# Designing a minibinder for UPF0235 protein TEU_07805

Target, UPF0235 protein TEU_07805: MGAKFLKDTKDGALLLIYVQPKAKKNGIEGVDEWRGRLKVRIQAPPVEGKANREVVKFFSKMLGADVEIVGGETSREKTLLIRGLSAEEVRKKLGL

Starting binder: SKLSQAERDELSDLIDEVIAAGFRTHDRFLVLLRARMARSPKLRKYAAAQRSPAGLRAWLKRVLGLNEEQFAAIERMGQQ

A model of the two together, with the target as the first chain:
């Protein structure tokens, strides 16, 4: 039932996402069950670094927390560290 | 062998497309996926190399690292 896309860590929470670039608007599409990730549309061109900055900005603003990409910098499959929030707090803020 | 990032991304997107189109069985999923791969300039060579559902399944495990839980999820998602 629950996707394993959110995990507690000593520094906050890890959020596993799958990024679809070149979207008209940023948005969470939903739980991607077969990937075990949160599917996210990102309004960014396919230019190195721009999608990553948009991902960080989108989640930092939405969660009210510092966000860092800690895995998958050159992949659509990314791992985010959300500092200072538990996995449960992140889940609530995302409406999941 | 390994897929390029572009090949991996497109293959992953084709899996999503087949799920969205729907299927009744796991073998049907593989048949439909292979058909879409065959129409892709990037992926047609892999479709040509994998001539059976079982062969394609084994190949997917190698190149995408899919496990049985992920195949089960694909099946559930595509049967809705």
């Amino acid at each position: 039932m629950g996707a394993k896309f959110l995990k507690d860590t000593k520094d906050g929470a890890l959020l596993l996402i799958y990024v679809q670039p070149k979207a008209k608007k940023n948005g969470i599409e939903g739980v991607d069950e077969w990937r075990g990730r949160l599917k996210v549309r990102i309004q960014a061109p396919p230019v190195e670094g721009k999608a990553n900055r948009e991902v960080v900005k989108f989640f930092s603003k939405m969660l009210g927390a510092d966000v860092e990409i800690v895995g998958g910098e050159t992949s659509r499959e990314k791992t985010l560290l959300i500092r200072g929030l538990s996995a449960e707090e992140v889940r609530k803020k995302l409406g999941l | 062998s390994k897929l390029s990032q572009a090949e991996r991304d497109e293959l992953s997107d084709l899996i999503d497309e087949v799920i969205a189109a729907g299927f009744r069985t796991h073998d049907r999923f593989l048949v439909l996926l292979r058909a879409r791969m065959a129409r892709s300039p990037k992926l047609r060579k892999y479709a040509a190399a994998q001539r059976s559902p079982a062969g394609l399944r084994a190949w997917l495990k190698r190149v995408l690292g899919l496990n049985e839980e992920q195949f089960a999820a694909i099946e559930r998602m595509g049967q809705q």

All structures and binding outcomes here are computed predictions, untested by experiment.

## I15L and Q70S

Problem: Binder Ile15 packs against target Trp34, and binder Gln70 hydrogen-bonds to that tryptophan's backbone. What do I15L and Q70S do?

Solution: The candidate is predicted to bind better and becomes the parent, the design that receives further substitutions. Leu15 keeps the packing, Ser70 only grazes Trp34, and binder Ser12 gains a hydrogen bond to target Tyr18. Leucine may fit the ring better, though neither substitution is tested alone.

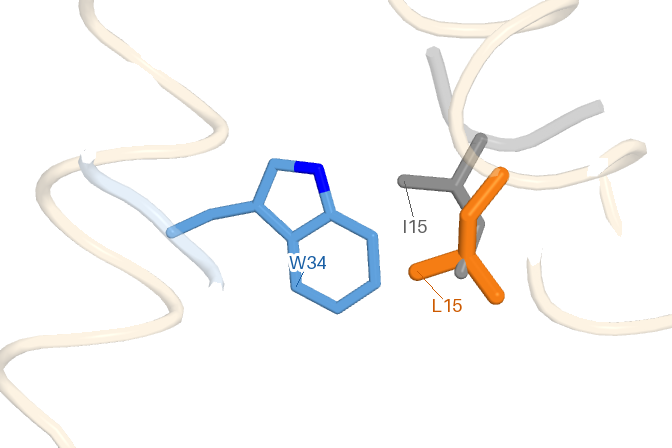
I15L beside target Trp34, with the old side chain gray, the new one orange and target residues blue. Only one of the repeated predictions is pictured each time, with dashes for its possible hydrogen bonds; the text counts only contacts that most of the models share.

## D13K and L15I

Problem: Binder Asp13 forms a salt bridge with target Arg76, and Leu15 rests on target Trp34. How do D13K and L15I fare?

Solution: Predicted affinity decreases. Ile15 still packs, but Lys13 merely brushes target Arg35. Binder Ser12 loses its bond to target Tyr18, and Asp16 its bridge to target Lys39. Reversing a charge beside target arginines probably contributes.

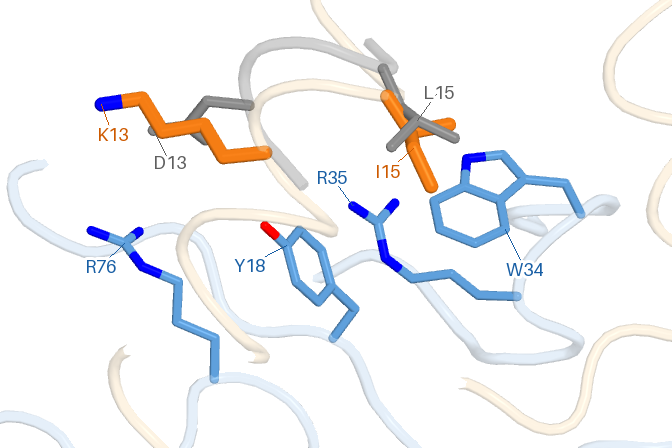
D13K and L15I with target Tyr18, Trp34, Arg35 and Arg76.

## D13R, L66K, A73G and M77R

Problem: Binder Asp13 pairs with target Arg76. Leu66, Ala73 and Met77 surround target Trp34, with Ala73 also against target Glu33. What follows from these substitutions?

Solution: The candidate is predicted to bind far worse, with no reliable placement on the target. Reversing a charge while stripping nonpolar cover from the tryptophan is a plausible cause.

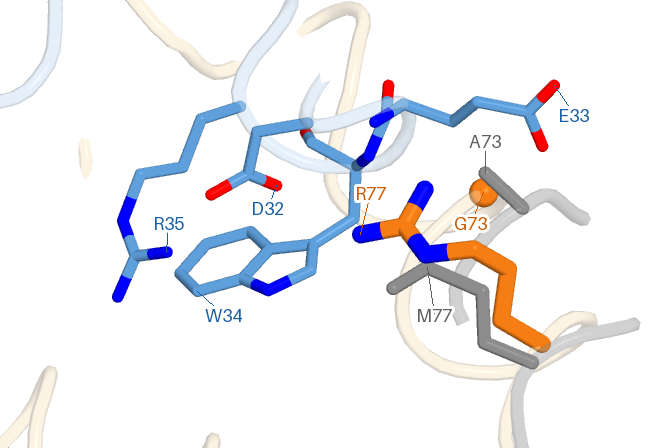
A73G and M77R overlaid on the parent's pose, near target Asp32, Glu33, Trp34 and Arg35.

## R8Y, D9K, D16Q and R76K

Problem: Binder Arg8, Asp9 and Arg76 form salt bridges with target Glu77, Arg76 and Glu33, respectively. Binder Asp16 bridges target Arg35 and Lys39. What happens when all are replaced?

Solution: Predicted affinity drops sharply, and the binding geometry becomes uncertain. Only Lys76 keeps its predecessor's charge, so lost charge pairing is the likely explanation.

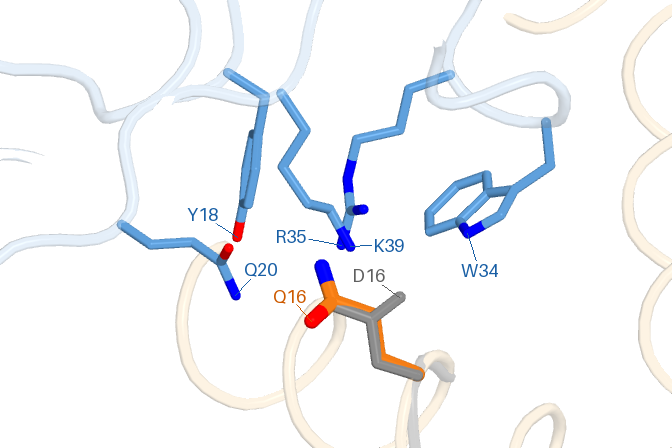
D16Q overlaid on the parent's pose, near target Tyr18, Gln20, Trp34, Arg35 and Lys39.

## R8Y, S12K, D16I and I74V

Problem: Binder Arg8 pairs with target Glu77, Ser12 and Asp16 engage target Arg35, and Ile74 contacts target Trp34. How does this combination perform?

Solution: It is predicted to weaken binding greatly, leaving no dependable pose. Adding a lysine and removing an aspartate beside target Arg35 could make that patch repulsive.

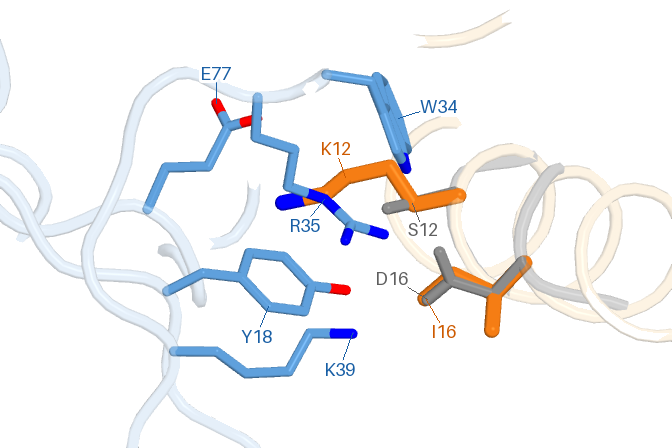
D16I and S12K overlaid on the parent's pose, near target Tyr18, Trp34, Arg35, Lys39 and Glu77.

## S12D and D16E

Problem: Binder Ser12 hydrogen-bonds to target Tyr18 and Arg35. Asp16 bridges target Arg35 and Lys39 and hydrogen-bonds to Trp34. What do acidic replacements do?

Solution: The candidate is predicted to bind much worse. Asp12 packs on target Tyr18 and pairs with Arg35, and Glu16 keeps the bridges, but the former hydrogen bonds vanish. With target Asp32 still near position 16, crowded negative charge may outweigh the new pairing.

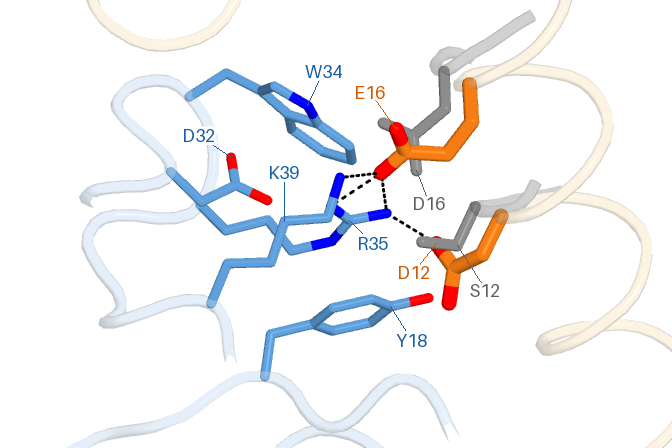
D16E and S12D with target Tyr18, Asp32, Trp34, Arg35 and Lys39.

## R8N and L15Y

Problem: Binder Arg8 pairs with target Glu77, while Leu15 lies against target Trp34. What is the effect of R8N and L15Y?

Solution: Predicted affinity falls steeply, and no trustworthy pose emerges. Asparagine cannot form the salt bridge, and tyrosine may be too bulky at position 15.

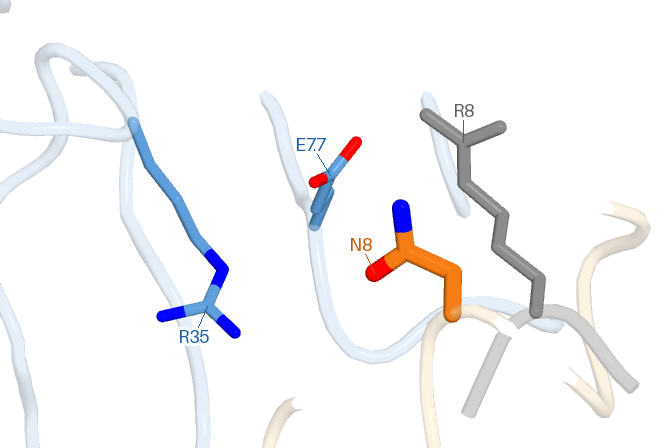
R8N with target Arg35 and Glu77.

## Q5S and R76Y

Problem: Binder Gln5 packs on target Ser75, and binder Arg76 bridges target Glu33. How do serine and tyrosine compare?

Solution: They are predicted to weaken binding substantially. Ser5 just skims target Thr74, and Tyr76 makes no lasting contact. The binder probably loses a hold on each of these target loops.

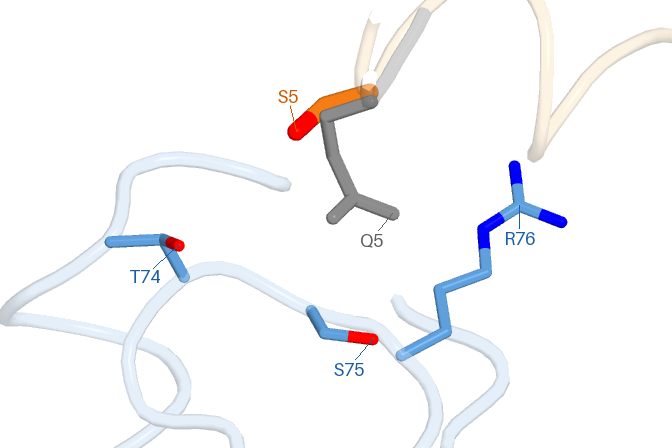
Q5S with target Thr74, Ser75 and Arg76.

## S12F, D13N, E69V and S70W

Problem: Binder Ser12 bonds to target Tyr18 and Arg35, and Asp13 to target Arg76. Glu69 and Ser70 lightly touch target Lys4 and Trp34, respectively. What do these replacements bring?

Solution: The candidate is predicted to bind far worse, in a different pose. Phe12 meets target Arg37, Asn13 bonds to target Lys4, Val69 packs on target Glu68 and Val70, and Trp70 on target Leu14 and Val70. The added nonpolar groups may favor another, poorer site.

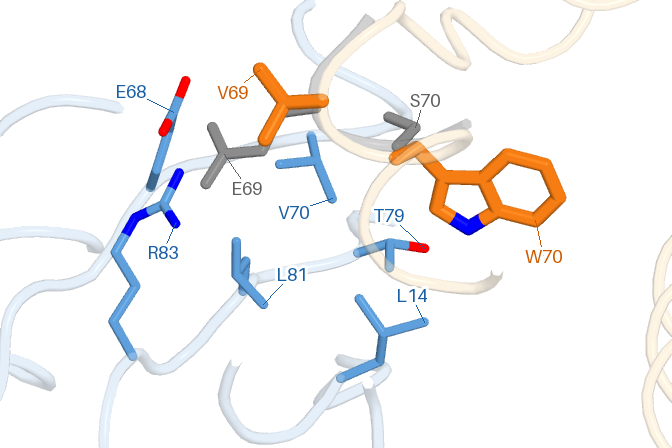
E69V and S70W near target Leu14, Glu68, Val70, Thr79, Leu81 and Arg83, with the parent overlaid on the new pose.

## L15F and A73K

Problem: Binder Leu15 and Ala73 both touch target Trp34, and Ala73 also meets target Glu33. How do larger side chains fare?

Solution: Predicted affinity decreases markedly. Both still pack, but Lys73 approaches target Lys4, and binder Asp16 loses its hydrogen bond to Trp34. Charge repulsion and crowding are plausible causes.

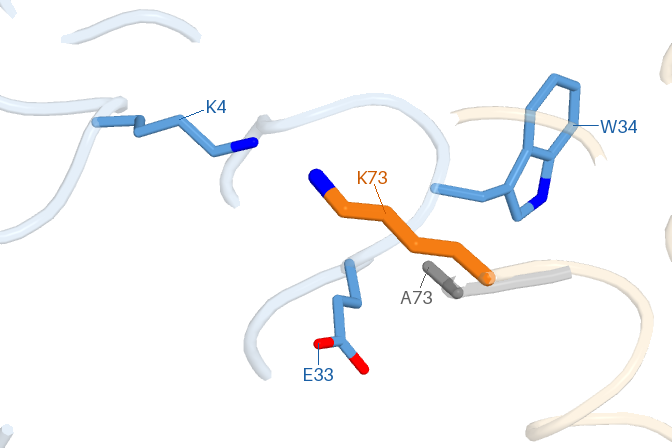
A73K with target Lys4, Glu33 and Trp34.

## S12T and D16H

Problem: Binder Ser12 hydrogen-bonds to target Tyr18 and Arg35, while Asp16 pairs with target Arg35 and Lys39. What comes of S12T and D16H?

Solution: The candidate is predicted to bind much worse and cannot be placed with confidence. Threonine retains a hydroxyl, so histidine's lack of negative charge is the likelier cause.

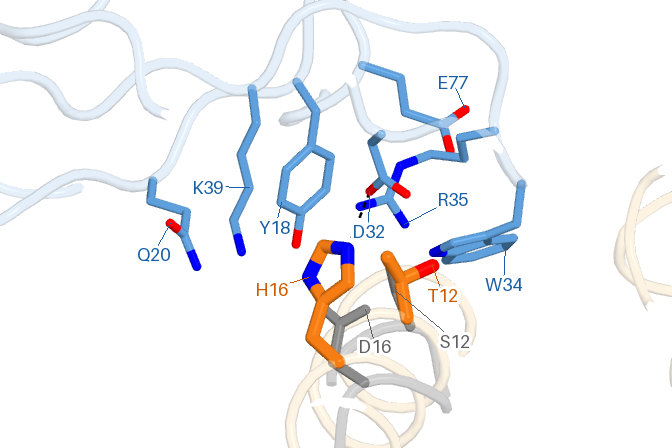
D16H and S12T with target Tyr18, Gln20, Asp32, Trp34, Arg35, Lys39 and Glu77.

## E69R and A73G

Problem: Binder Glu69 grazes target Lys4, and Ala73 packs on target Glu33 and Trp34. What changes with arginine and glycine?

Solution: Predicted affinity decreases. Arg69 finds no steady partner, and Gly73 hardly reaches the target. Binder Met77 gains packing on target Glu33, but Ser12 and Asp16 lose hydrogen bonds. Removing alanine's methyl group may loosen the fit.

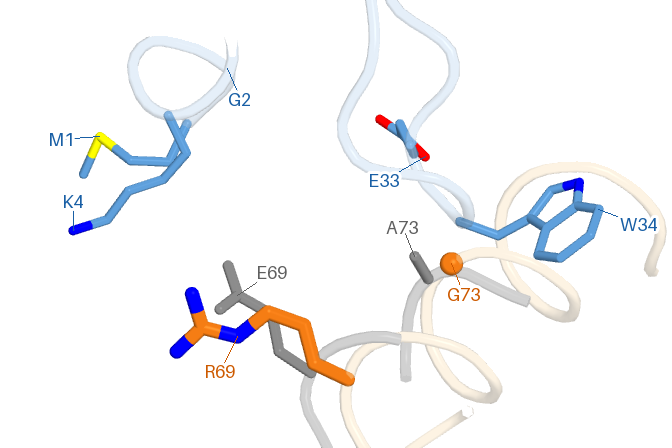
A73G and E69R with target Met1, Gly2, Lys4, Glu33 and Trp34.

## D16Y and S70I

Problem: Binder Asp16 bridges target Arg35 and Lys39, while Ser70 sits at the edge of target Trp34. How do D16Y and S70I perform?

Solution: They are predicted to weaken binding severely, with no credible pose. A bulky, neutral ring probably cannot replace a carboxylate between positive charges.

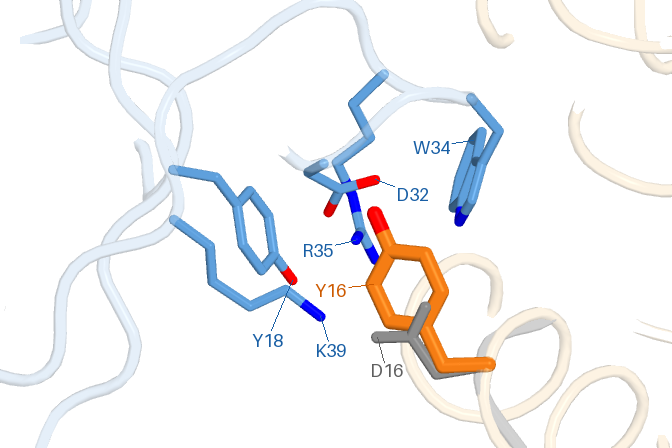
D16Y overlaid on the parent's pose, near target Tyr18, Asp32, Trp34, Arg35 and Lys39.

## R8M and E69K

Problem: Binder Arg8 bridges target Glu77, and Glu69 lies near target Lys4. What do methionine and lysine do here?

Solution: The candidate is predicted to bind worse. Met8 has no stable contact, and binder Asp16 loses its bond to target Trp34. Lys69 sits close to target Lys4, suggesting repulsion.

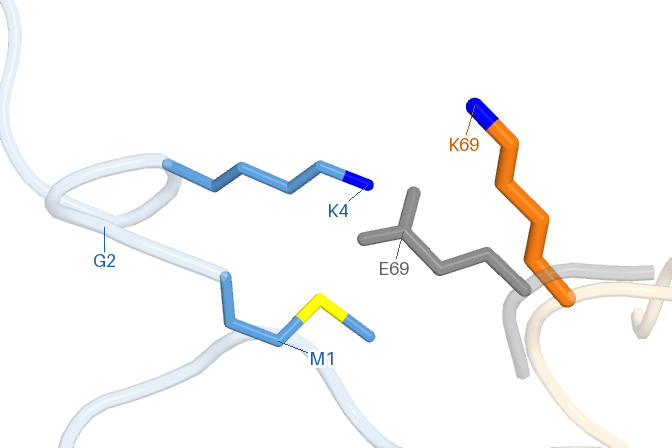
E69K with target Met1, Gly2 and Lys4.

## N67M, E69W, I74F and R76Y

Problem: Binder Asn67 has no steady partner, Glu69 brushes target Lys4, Ile74 packs on target Trp34, and Arg76 bridges target Glu33. What follows from these substitutions?

Solution: Predicted affinity decreases greatly, and the pose is unresolved. Tyr76 cannot keep the bridge, and Phe74 may crowd the target's tryptophan.

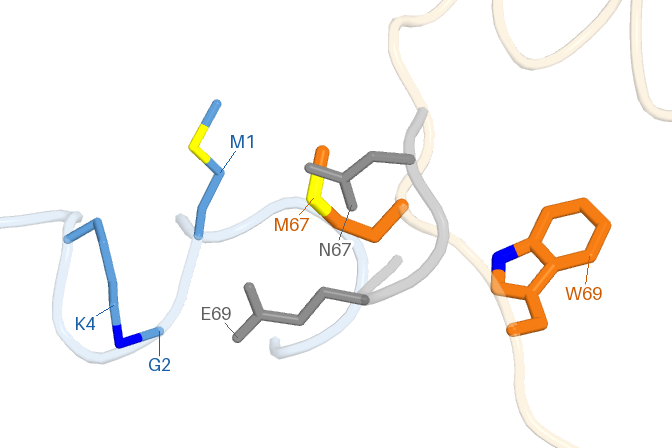
N67M and E69W overlaid on the parent's pose, near target Met1, Gly2 and Lys4.

## R8K and S70A

Problem: Binder Arg8 pairs with target Glu77, and Ser70 skims target Trp34. How do R8K and S70A compare?

Solution: Predicted affinity is about unchanged, and the parent stays. Ala70 keeps the light touch, while Lys8 makes no persistent contact. The bridge at position 8 therefore seems dispensable here.

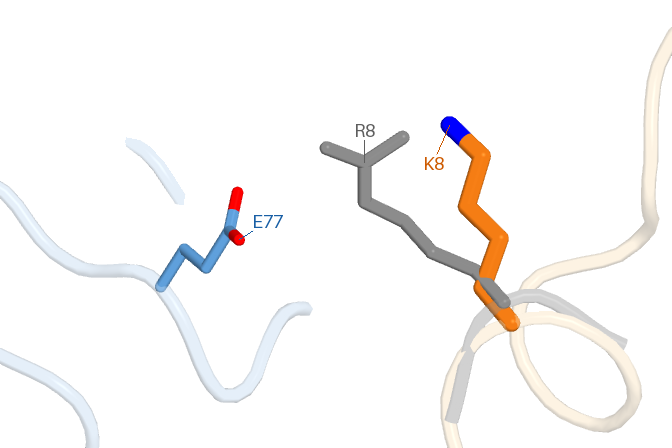
R8K with target Glu77.

## S12W, I19E, L66Y and S70M

Problem: Binder Ser12 bonds to target Tyr18 and Arg35. Ile19 and Leu66 pack on target Trp34, which Ser70 grazes. What does this set do?

Solution: The candidate is predicted to bind far worse, without a convincing pose. Glu19 puts charge into a nonpolar contact, and the other, larger replacements may disturb the fit.

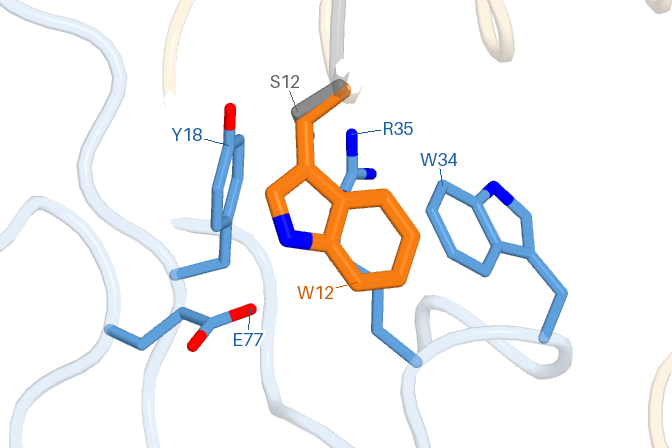
S12W overlaid on the parent's pose, near target Tyr18, Trp34, Arg35 and Glu77.

## S12Y, V31E, Q50F and M77Q

Problem: Binder Ser12 bonds to target Tyr18 and Arg35, and Met77 packs on target Trp34. Val31 and Gln50 make no steady target contact. How does this combination fare?

Solution: Predicted affinity increases, and this candidate becomes the parent. Tyr12 packs on target Tyr18, Trp34, Arg35 and Glu77, keeps the backbone hydrogen bond to Arg35, and adds a hydrogen bond to Glu77. Binder Glu31 and Phe50 remain unengaged, Gln77 only brushes Trp34, and Asp16 loses its bond to that residue. Tyrosine's ring and hydroxyl plausibly explain the gain, though S12Y is never tested alone.

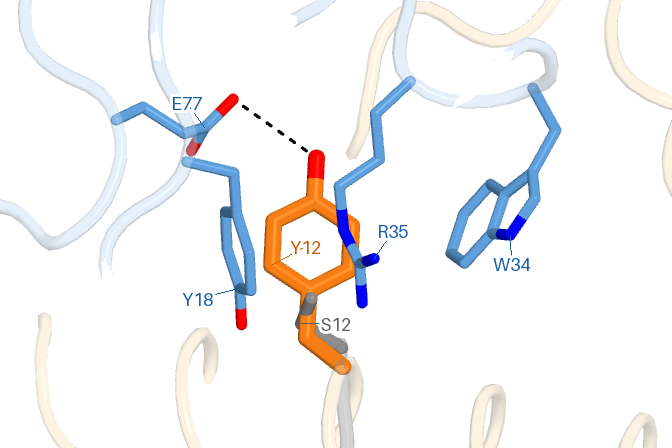
S12Y with target Tyr18, Trp34, Arg35 and Glu77.

## Q5R and I74M

Problem: Binder Gln5 rests on target Ser75, and Ile74 on target Trp34. What do Q5R and I74M do?

Solution: They are predicted to weaken binding. Arg5 packs on target Thr74 and hydrogen-bonds to its backbone, while Met74 still meets Trp34. These contacts do not explain the decline.

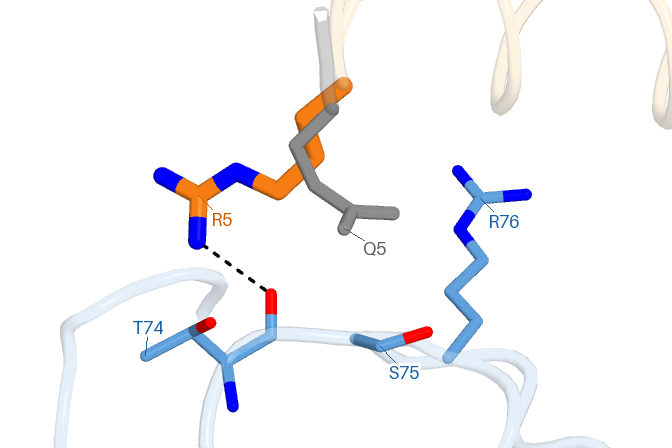
Q5R with target Thr74, Ser75 and Arg76.

## The final design and what the target wants

The best design carries I15L, Q70S, S12Y, V31E, Q50F and M77Q, and is predicted to bind far better than the start, with a confidently modelled interface.

Final binder: SKLSQAERDELYDLLDEVIAAGFRTHDRFLELLRARMARSPKLRKYAAAFRSPAGLRAWLKRVLGLNEESFAAIERQGQQ

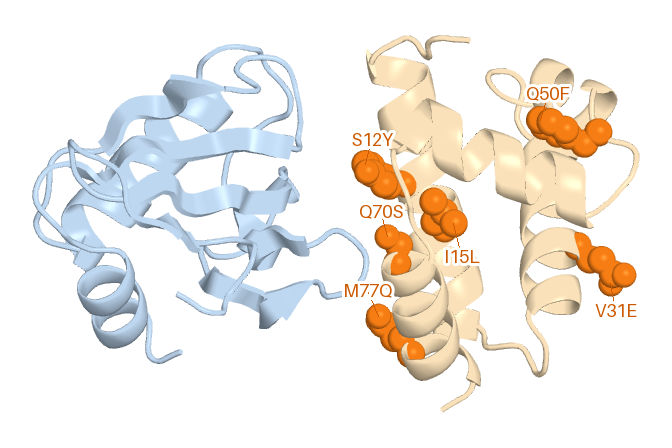
The final complex, with the target pale blue, the binder pale orange and side chains that differ from the start as orange spheres.

The predictions favor surrounding target Trp34 with aliphatic side chains: binder Leu15, Ile19, Leu66, Ala73 and Ile74. They also favor tyrosine at binder position 12, where its ring spans target Tyr18, Trp34 and Arg35 and its hydroxyl can reach Glu77.

Around this core, they favor matched charges. Binder Asp16 pairs with target Arg35 and Lys39, Asp9 and Asp13 with target Arg76, Glu69 with target Lys4, and binder Arg76 with target Glu33. Binder Gln5 adds packing on target Ser75, while Arg8's bridge to target Glu77 appears less essential.

Because substitutions come in groups, individual effects remain inferences. Still, the predictions argue against replacing binder Asp16, even with glutamate, and against positive charge at binder positions 9, 12, 13, 69 or 73. They likewise disfavor glycine at 73, tyrosine at 76, and aromatic or charged replacements for the aliphatic residues around target Trp34.